The starting design was a helical minibinder of 63 residues that had no well-defined position on its target, myo-inositol-1(or 4)-monophosphatase. All structures described here were computed, and the effects on binding are estimates that have not been tested experimentally.

Target sequence: MRHALPPDSPAEEASEDARPLLWPVDAAPGPGLSGLWLGNLAAAEEAQALQGAGITTTLNLAMNLNPGPLALPEGGHVRRHQIGLLDGPGNAPQLLAAAVLLIDGLASCYTPPKPHYPPHQPGGLLVHCRGGRSRSVTVLALWLHLRRSARFPTLEAALAHLRQLRALPDSYPLPPMLALARQALDAGGLRP

Starting design: MTKEEIIEAAMELLEEIADDNPEARFIAMRMRGYRANGGRSPEEFERLYRAARRVLDEDEARR

Predicted structure:
Amino acid sequence: MRHALPPDSPAEEASEDARPLLWPVDAAPGPGLSGLWLGNLAAAEEAQALQGAGITTTLNLAMNLNPGPLALPEGGHVRRHQIGLLDGPGNAPQLLAAAVLLIDGLASCYTPPKPHYPPHQPGGLLVHCRGGRSRSVTVLALWLHLRRSARFPTLEAALAHLRQLRALPDSYPLPPMLALARQALDAGGLRP
Amino acid sequence: MTKEEIIEAAMELLEEIADDNPEARFIAMRMRGYRANGGRSPEEFERLYRAARRVLDEDEARR
């Protein structure tokens, strides 16, 4: 499938990164979220793409990105969270654990805004980094393995699924991210 | 009908049953993603169409 093949060059990655892209990860992560999505920064900054997918909340996993406030076309603002990771070595495994628990918290119960806060509606969660290839794939693979363990009995099964969904080569997620996910699993405390 | 029109019609039908049909909800979610990504994969369109057809036919048979 030619369109599913990963880009072969940095120019092809840069072209892909300029387009808002979204991949469905889970349709019912919990009562607080209508869906769980993988995507890129361009999607997190594109109000029409977010509205079309029903996404009202984002989790940015990239330390070097700061998407700004964003109004949605049908009303309300995107609610933004950040747990910034490097795309290489040096991250604490507790930051991956925090990202998984943040997804769980958002999924468990919707928290409406106070009247003077920016308006917000329940909806889906977009988990993203710059390209949606490494940091966000790693966190979502960990979440899938831990929360959908019957379907993904190993982290490797969840990774294989997301590689196919996102059309990634085996070089993604980057090896330091995979090592970080293993460390987070080995530390314990994330399993129900 | 165009592929876009087929996707829109299928999504409307799937959303009508999505509250009581988790598979329909996930297929509708996949269709929203397909649209957001520009509707570029003929293979993904075919998989989505067949999945939607099956789920909608099964739901109608239960009525």
């Amino acid at each position: 499938m030619r369109h599913a093949l990963p880009p072969d060059s940095p120019a092809e990655e840069a072209s892909e990164d300029a387009r808002p892209l979204l991949w469905p990860v889970d349709a019912a992560p919990g009562p607080g979220l209508s869906g769980l999505w993988l995507g890129n920064l361009a999607a997190a900054e594109e109000a029409q793409a977010l509205q079309g997918a029903g996404i009202t909340t984002t989790l940015n996993l990239a330390m070097n990105l700061n998407p700004g406030p964003l109004a949605l076309p049908e009303g309300g603002h995107v609610r933004r969270h950040q747990i910034g990771l490097l795309d290489g070595p040096g991250n604490a495994p507790q930051l991956l654990a925090a990202a998984v628990l943040l997804i769980d918290g958002l999924a468990s119960c919707y928290t409406p805004p106070k009247p003077h806060y920016p308006p917000h509606q329940p909806g889906g969660l977009l988990v993203h980094c710059r390209g949606g290839r490494s940091r966000s794939v790693t966190v979502l693979a960990l979440w899938l393995h831990l929360r959908r363990s019957a379907r993904f009995p190993t982290l490797e099964a969840a990774l294989a699924h997301l590689r196919q969904l996102r059309a990634l080569p085996d070089s993604y997620p980057l090896p330091p991210m995979l090592a970080l996910a293993r460390q987070a699993l080995d530390a314990g405390g994330l399993r129900p | 009908m165009t592929k876009e029109e087929i996707i829109e019609a299928a999504m409307e039908l799937l959303e009508e049953i999505a509250d009581d049909n988790p598979e329909a909800r996930f297929i509708a979610m996949r269709m929203r993603g397909y649209r957001a990504n520009g509707g570029r994969s003929p293979e993904e369109f075919e998989r989505l169409y067949r999945a939607a057809r099956r789920v909608l036919d099964e739901d109608e048979a239960r009525r």

Each round mutated the best design so far, termed the reference, and the resulting variant was compared with it. Mutations always refer to the binder.

Round 1 introduced I27F in helix 2, where Ile27 had no assignable contacts. The variant's predicted binding underperformed the reference. Its placement remained uncertain, leaving no structural explanation.

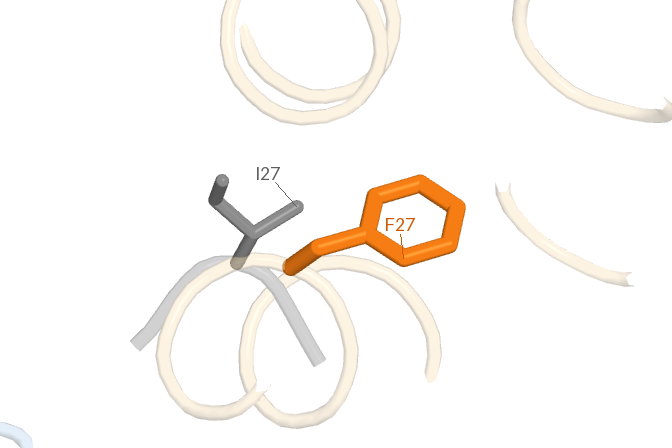
I27F, with the old side chain gray and the new one orange; target residues, blue in close-ups, are too distant to be drawn here. Only one of the repeated predictions is pictured each time, with dashes for its possible hydrogen bonds; the text goes by what most predictions agree on, which may be fewer bonds.

Round 2 combined R25I + G33I at two helix 2 positions without established partners. Weaker binding was computed. The added hydrophobic surface did not settle the binder, and the two effects could not be separated.

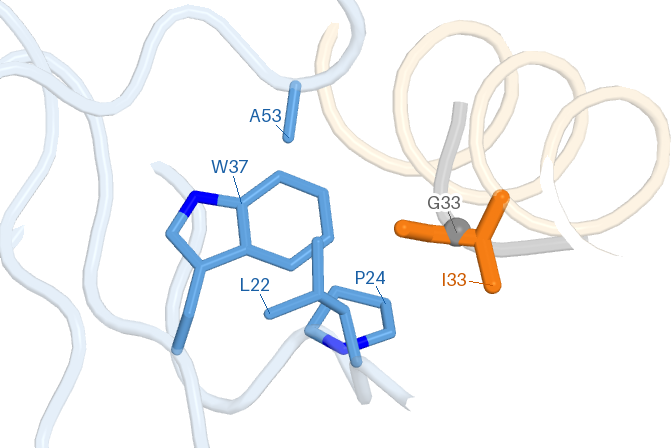
G33I beside target Leu22, Pro24, Trp37 and Ala53.

In round 3, R32F replaced Arg32 of helix 2, whose contacts were likewise undefined. The computed outcome was negative for binding. Trading the charge for an aromatic ring yielded no dependable interface.

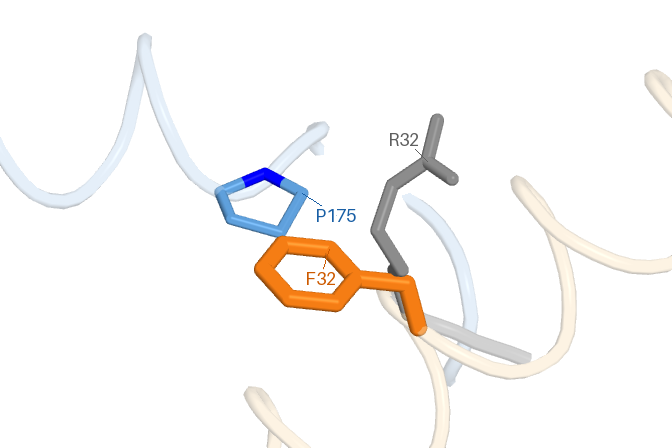
R32F near target Pro175, with the old binder laid onto the new pose.

Round 4 applied F26Y + M29Q, making helix 2 more polar at two sites with no known partners. Together they impaired predicted binding. No reliable contacts emerged to show why.

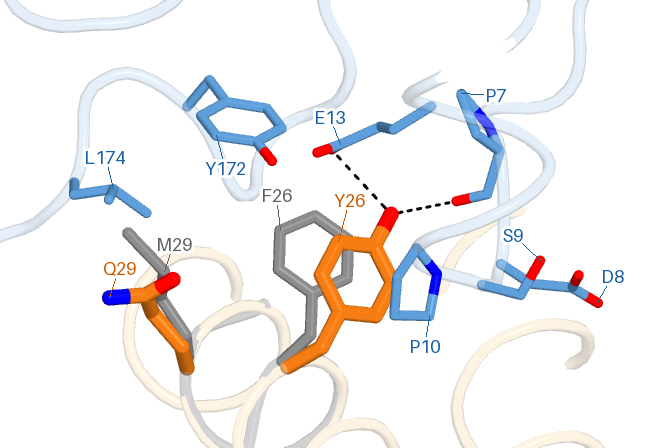
F26Y + M29Q near target Pro7 to Pro10, Glu13, Tyr172 and Leu174, with the old binder laid onto the new pose.

Round 5 tested R32K + E43Y, the latter in helix 3; neither original residue had defined contacts. Afterwards the binder was predicted to bind more loosely. Its position stayed unresolved, and neither mutation could be blamed alone.

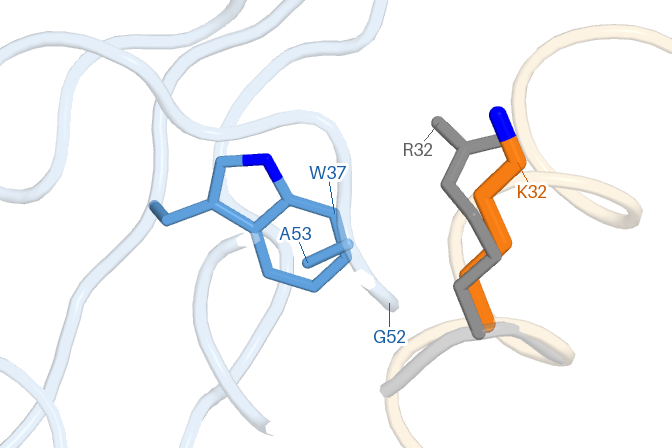
R32K beside target Trp37, Gly52 and Ala53.

Round 6 returned to the still unplaced Arg32 with R32I. Given this mutation, the binder was expected to bind worse. The branched hydrocarbon, like the ring before it, produced no settled arrangement.

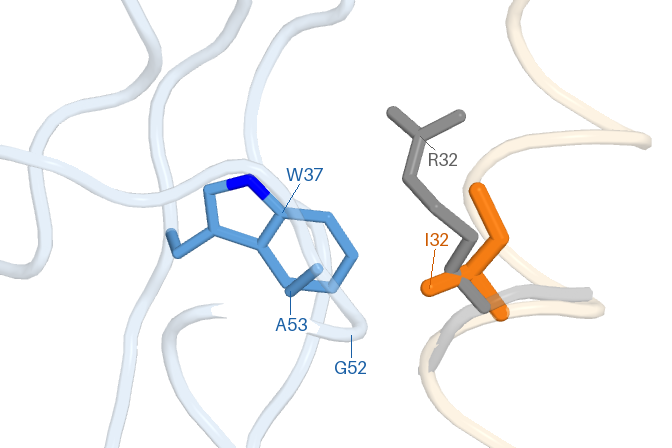
R32I beside target Trp37, Gly52 and Ala53.

In round 7, F26W enlarged the ring of Phe26, which had no assignable partners. The variant's predicted binding far outperformed the reference, and F26W was carried forward. Trp26 lay against target Pro24, Val25, Asp26 and Ala27, where a strand runs into a loop. The broad indole probably covered this stretch better than a single ring could, giving helix 2 a definite seat.

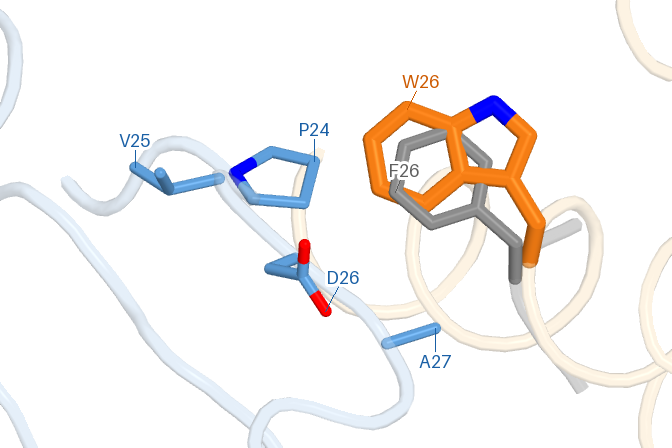
F26W with target Pro24, Val25, Asp26 and Ala27.

Round 8 introduced R25F + R40W. Binder Arg25 had hydrogen-bonded to the backbone of target Ala27 and Ser34 while resting on Ala27, and Arg40, in a binder loop, had sat near the similarly charged target Arg19. Much weaker binding was computed, and the placement became uncertain. Phenylalanine cannot donate those hydrogen bonds, which may have outweighed any relief of repulsion, although the bulky Trp40 could also have been responsible.

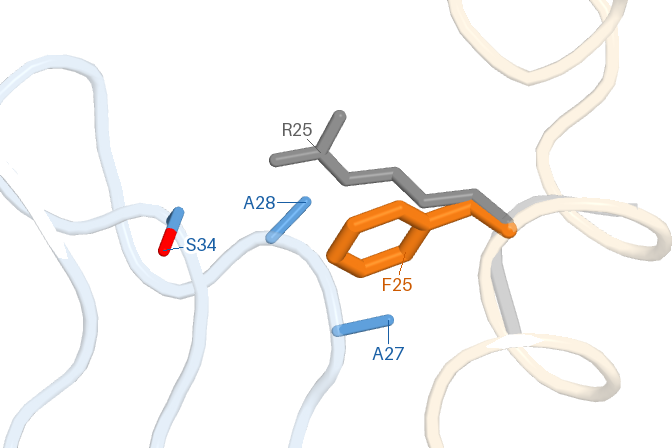
R25F laid onto the earlier pose, with target Ala27, Ala28 and Ser34.

Round 9 applied N37H to helix 2, where Asn37 had touched target Leu21 and hydrogen-bonded to the backbone of target Leu22. The computed outcome was strongly negative for binding, with no reliable interface remaining. Histidine can form hydrogen bonds, but its larger ring probably could not match the amide's geometry against the strand.

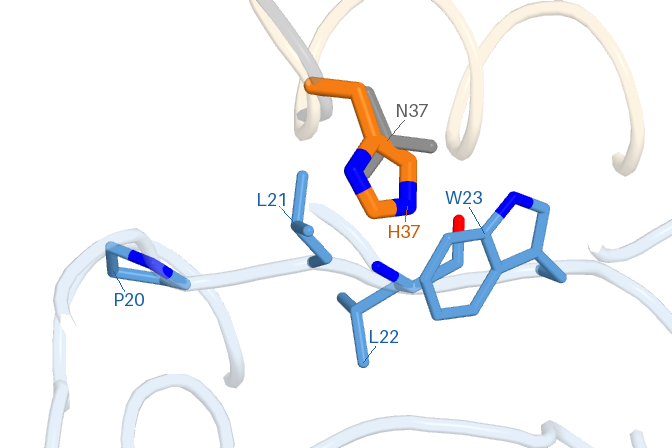
N37H laid onto the earlier pose, with target Pro20, Leu21, Leu22 and Trp23.

In round 10, R32T shortened Arg32, which in this reference lay against target Trp37 and Ala53. The mutation severely impaired predicted binding and left the binder without a clear position. Threonine was probably too short to replace the arginine's aliphatic stem, and its branching also suits helices poorly.

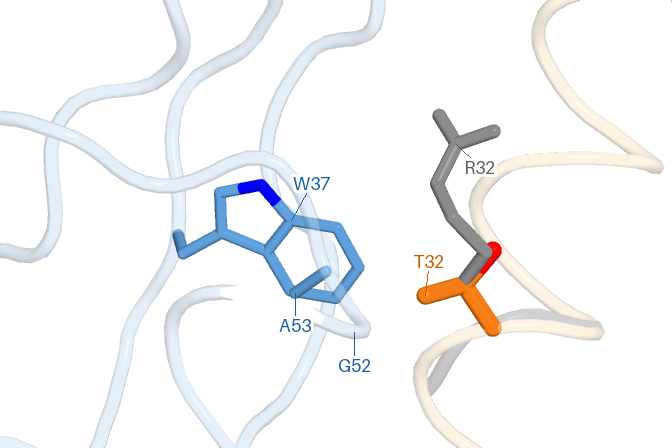
R32T laid onto the earlier pose, with target Trp37, Gly52 and Ala53.

Round 11 combined E23D + Y49R in helices 2 and 3, where neither residue had consistently touched the target. Afterwards the binder was predicted to bind far more loosely, and its placement was lost. The contacts did not explain this, though an effect on the binder's own fold was possible.

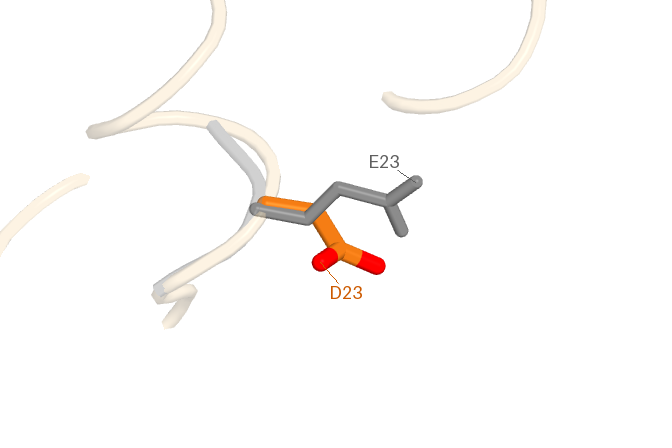
E23D laid onto the earlier pose, with no target residue close enough to draw.

Round 12 tested R32K alone, again altering the arginine that rested on target Trp37 and Ala53. With lysine, the binder was expected to bind better, and R32K joined F26W in the reference. Lys32 kept both partners, so the contacts did not account for the gain, but its slimmer tip may have fitted more easily. The loss in round 5 could have reflected E43Y or the absence of Trp26.

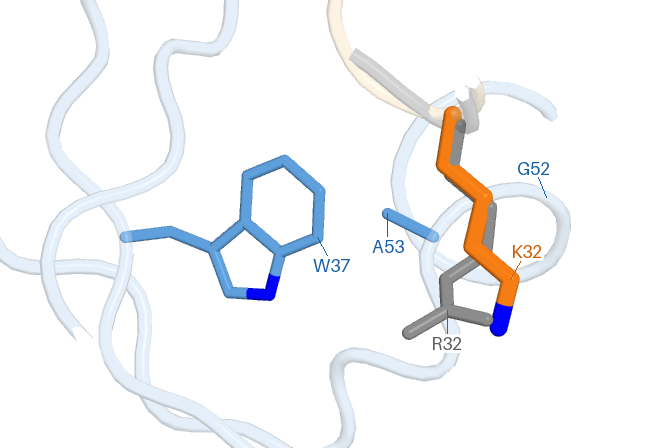
R32K with target Trp37, Gly52 and Ala53.

Round 13 introduced P22I + R30K in helix 2. Binder Pro22 had made no lasting target contact, whereas Arg30 had leaned on target Pro24. The variant's predicted binding outperformed the reference, and both mutations were kept. Ile22 only grazed target Ala28, and Lys30 only brushed target Pro24. Elsewhere, binder Arg25 shifted its packing from target Ala27 to Ala28, and binder Trp26 lost contact with target Pro24. A small resettling of the helix may have helped, but neither mutation could be credited individually.

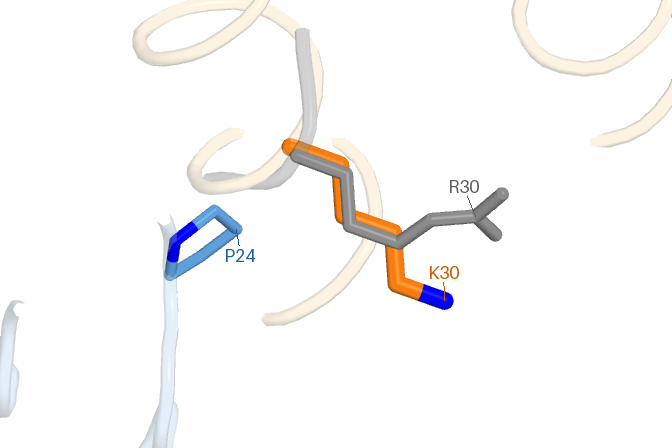
R30K beside target Pro24.

In round 14, E58A removed a helix 3 charge that had no persistent partner on the target. Much weaker binding was computed, and the binder could no longer be placed reliably. No lost contact of Glu58 explained this, suggesting an indirect effect.

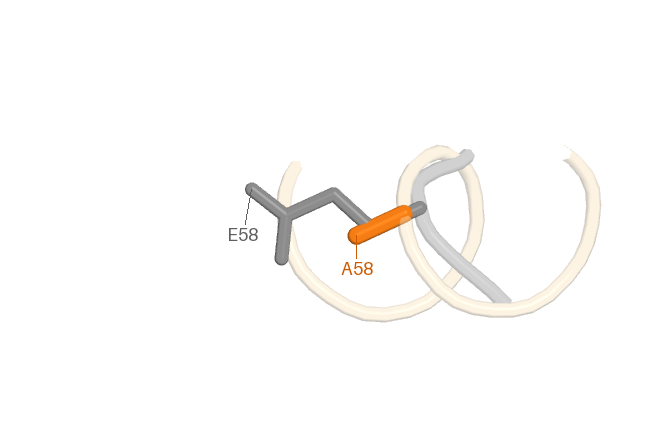
E58A laid onto the earlier pose, with no target residue close enough to draw.

Round 15 revisited I27F, with Ile27 making no regular target contact in the reference. The computed outcome was strongly negative for binding, and the interface became undefined. Since phenylalanine also lost in round 1, its bulk may have disturbed the binder's internal packing.

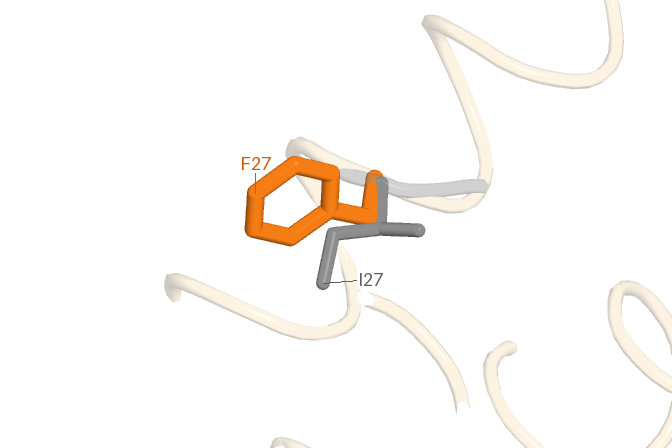
I27F laid onto the earlier pose, with no target residue close enough to draw.

The best design overall was that of round 13, carrying P22I + F26W + R30K + R32K. It was predicted to bind far better than the starting design, through a confidently modeled interface.

Final design: MTKEEIIEAAMELLEEIADDNIEARWIAMKMKGYRANGGRSPEEFERLYRAARRVLDEDEARR

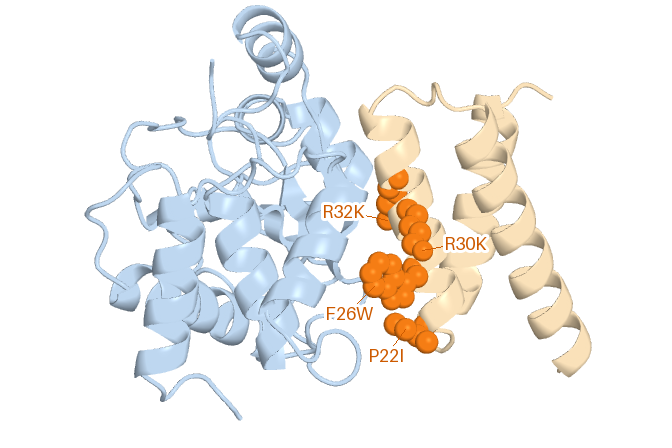
The final complex, with the target pale blue, the binder pale orange and side chains that differ from the start as orange spheres.

The predictions favored a binder that laid one helix across the target's strands and loops at Leu21 to Ala28 and Ser34 to Trp37. On the binder, they favored a broad tryptophan at position 26 and a long, flexible, positive side chain at 32, preferably lysine, against target Trp37 and Ala53. They also favored backbone hydrogen bonding by the compact amide of Asn37 and, less certainly, by Arg25. Binder Met29 supplied a flexible hydrophobic chain spanning target Pro24, Asp26, Ala27 and Gly35 to Trp37, although it was never mutated alone. Two untested binder residues added to the interface: Arg35 hydrogen-bonded to the backbone of target Gly52, and Ala36 rested on target Leu22. Whether binder Arg40 was a liability beside target Arg19 remained open.

The predictions disfavored aromatic or β-branched residues at binder position 32, histidine at 37 and phenylalanine at 27. They also argued for caution away from the interface, where E58A and E23D + Y49R each caused a large loss in modeled binding.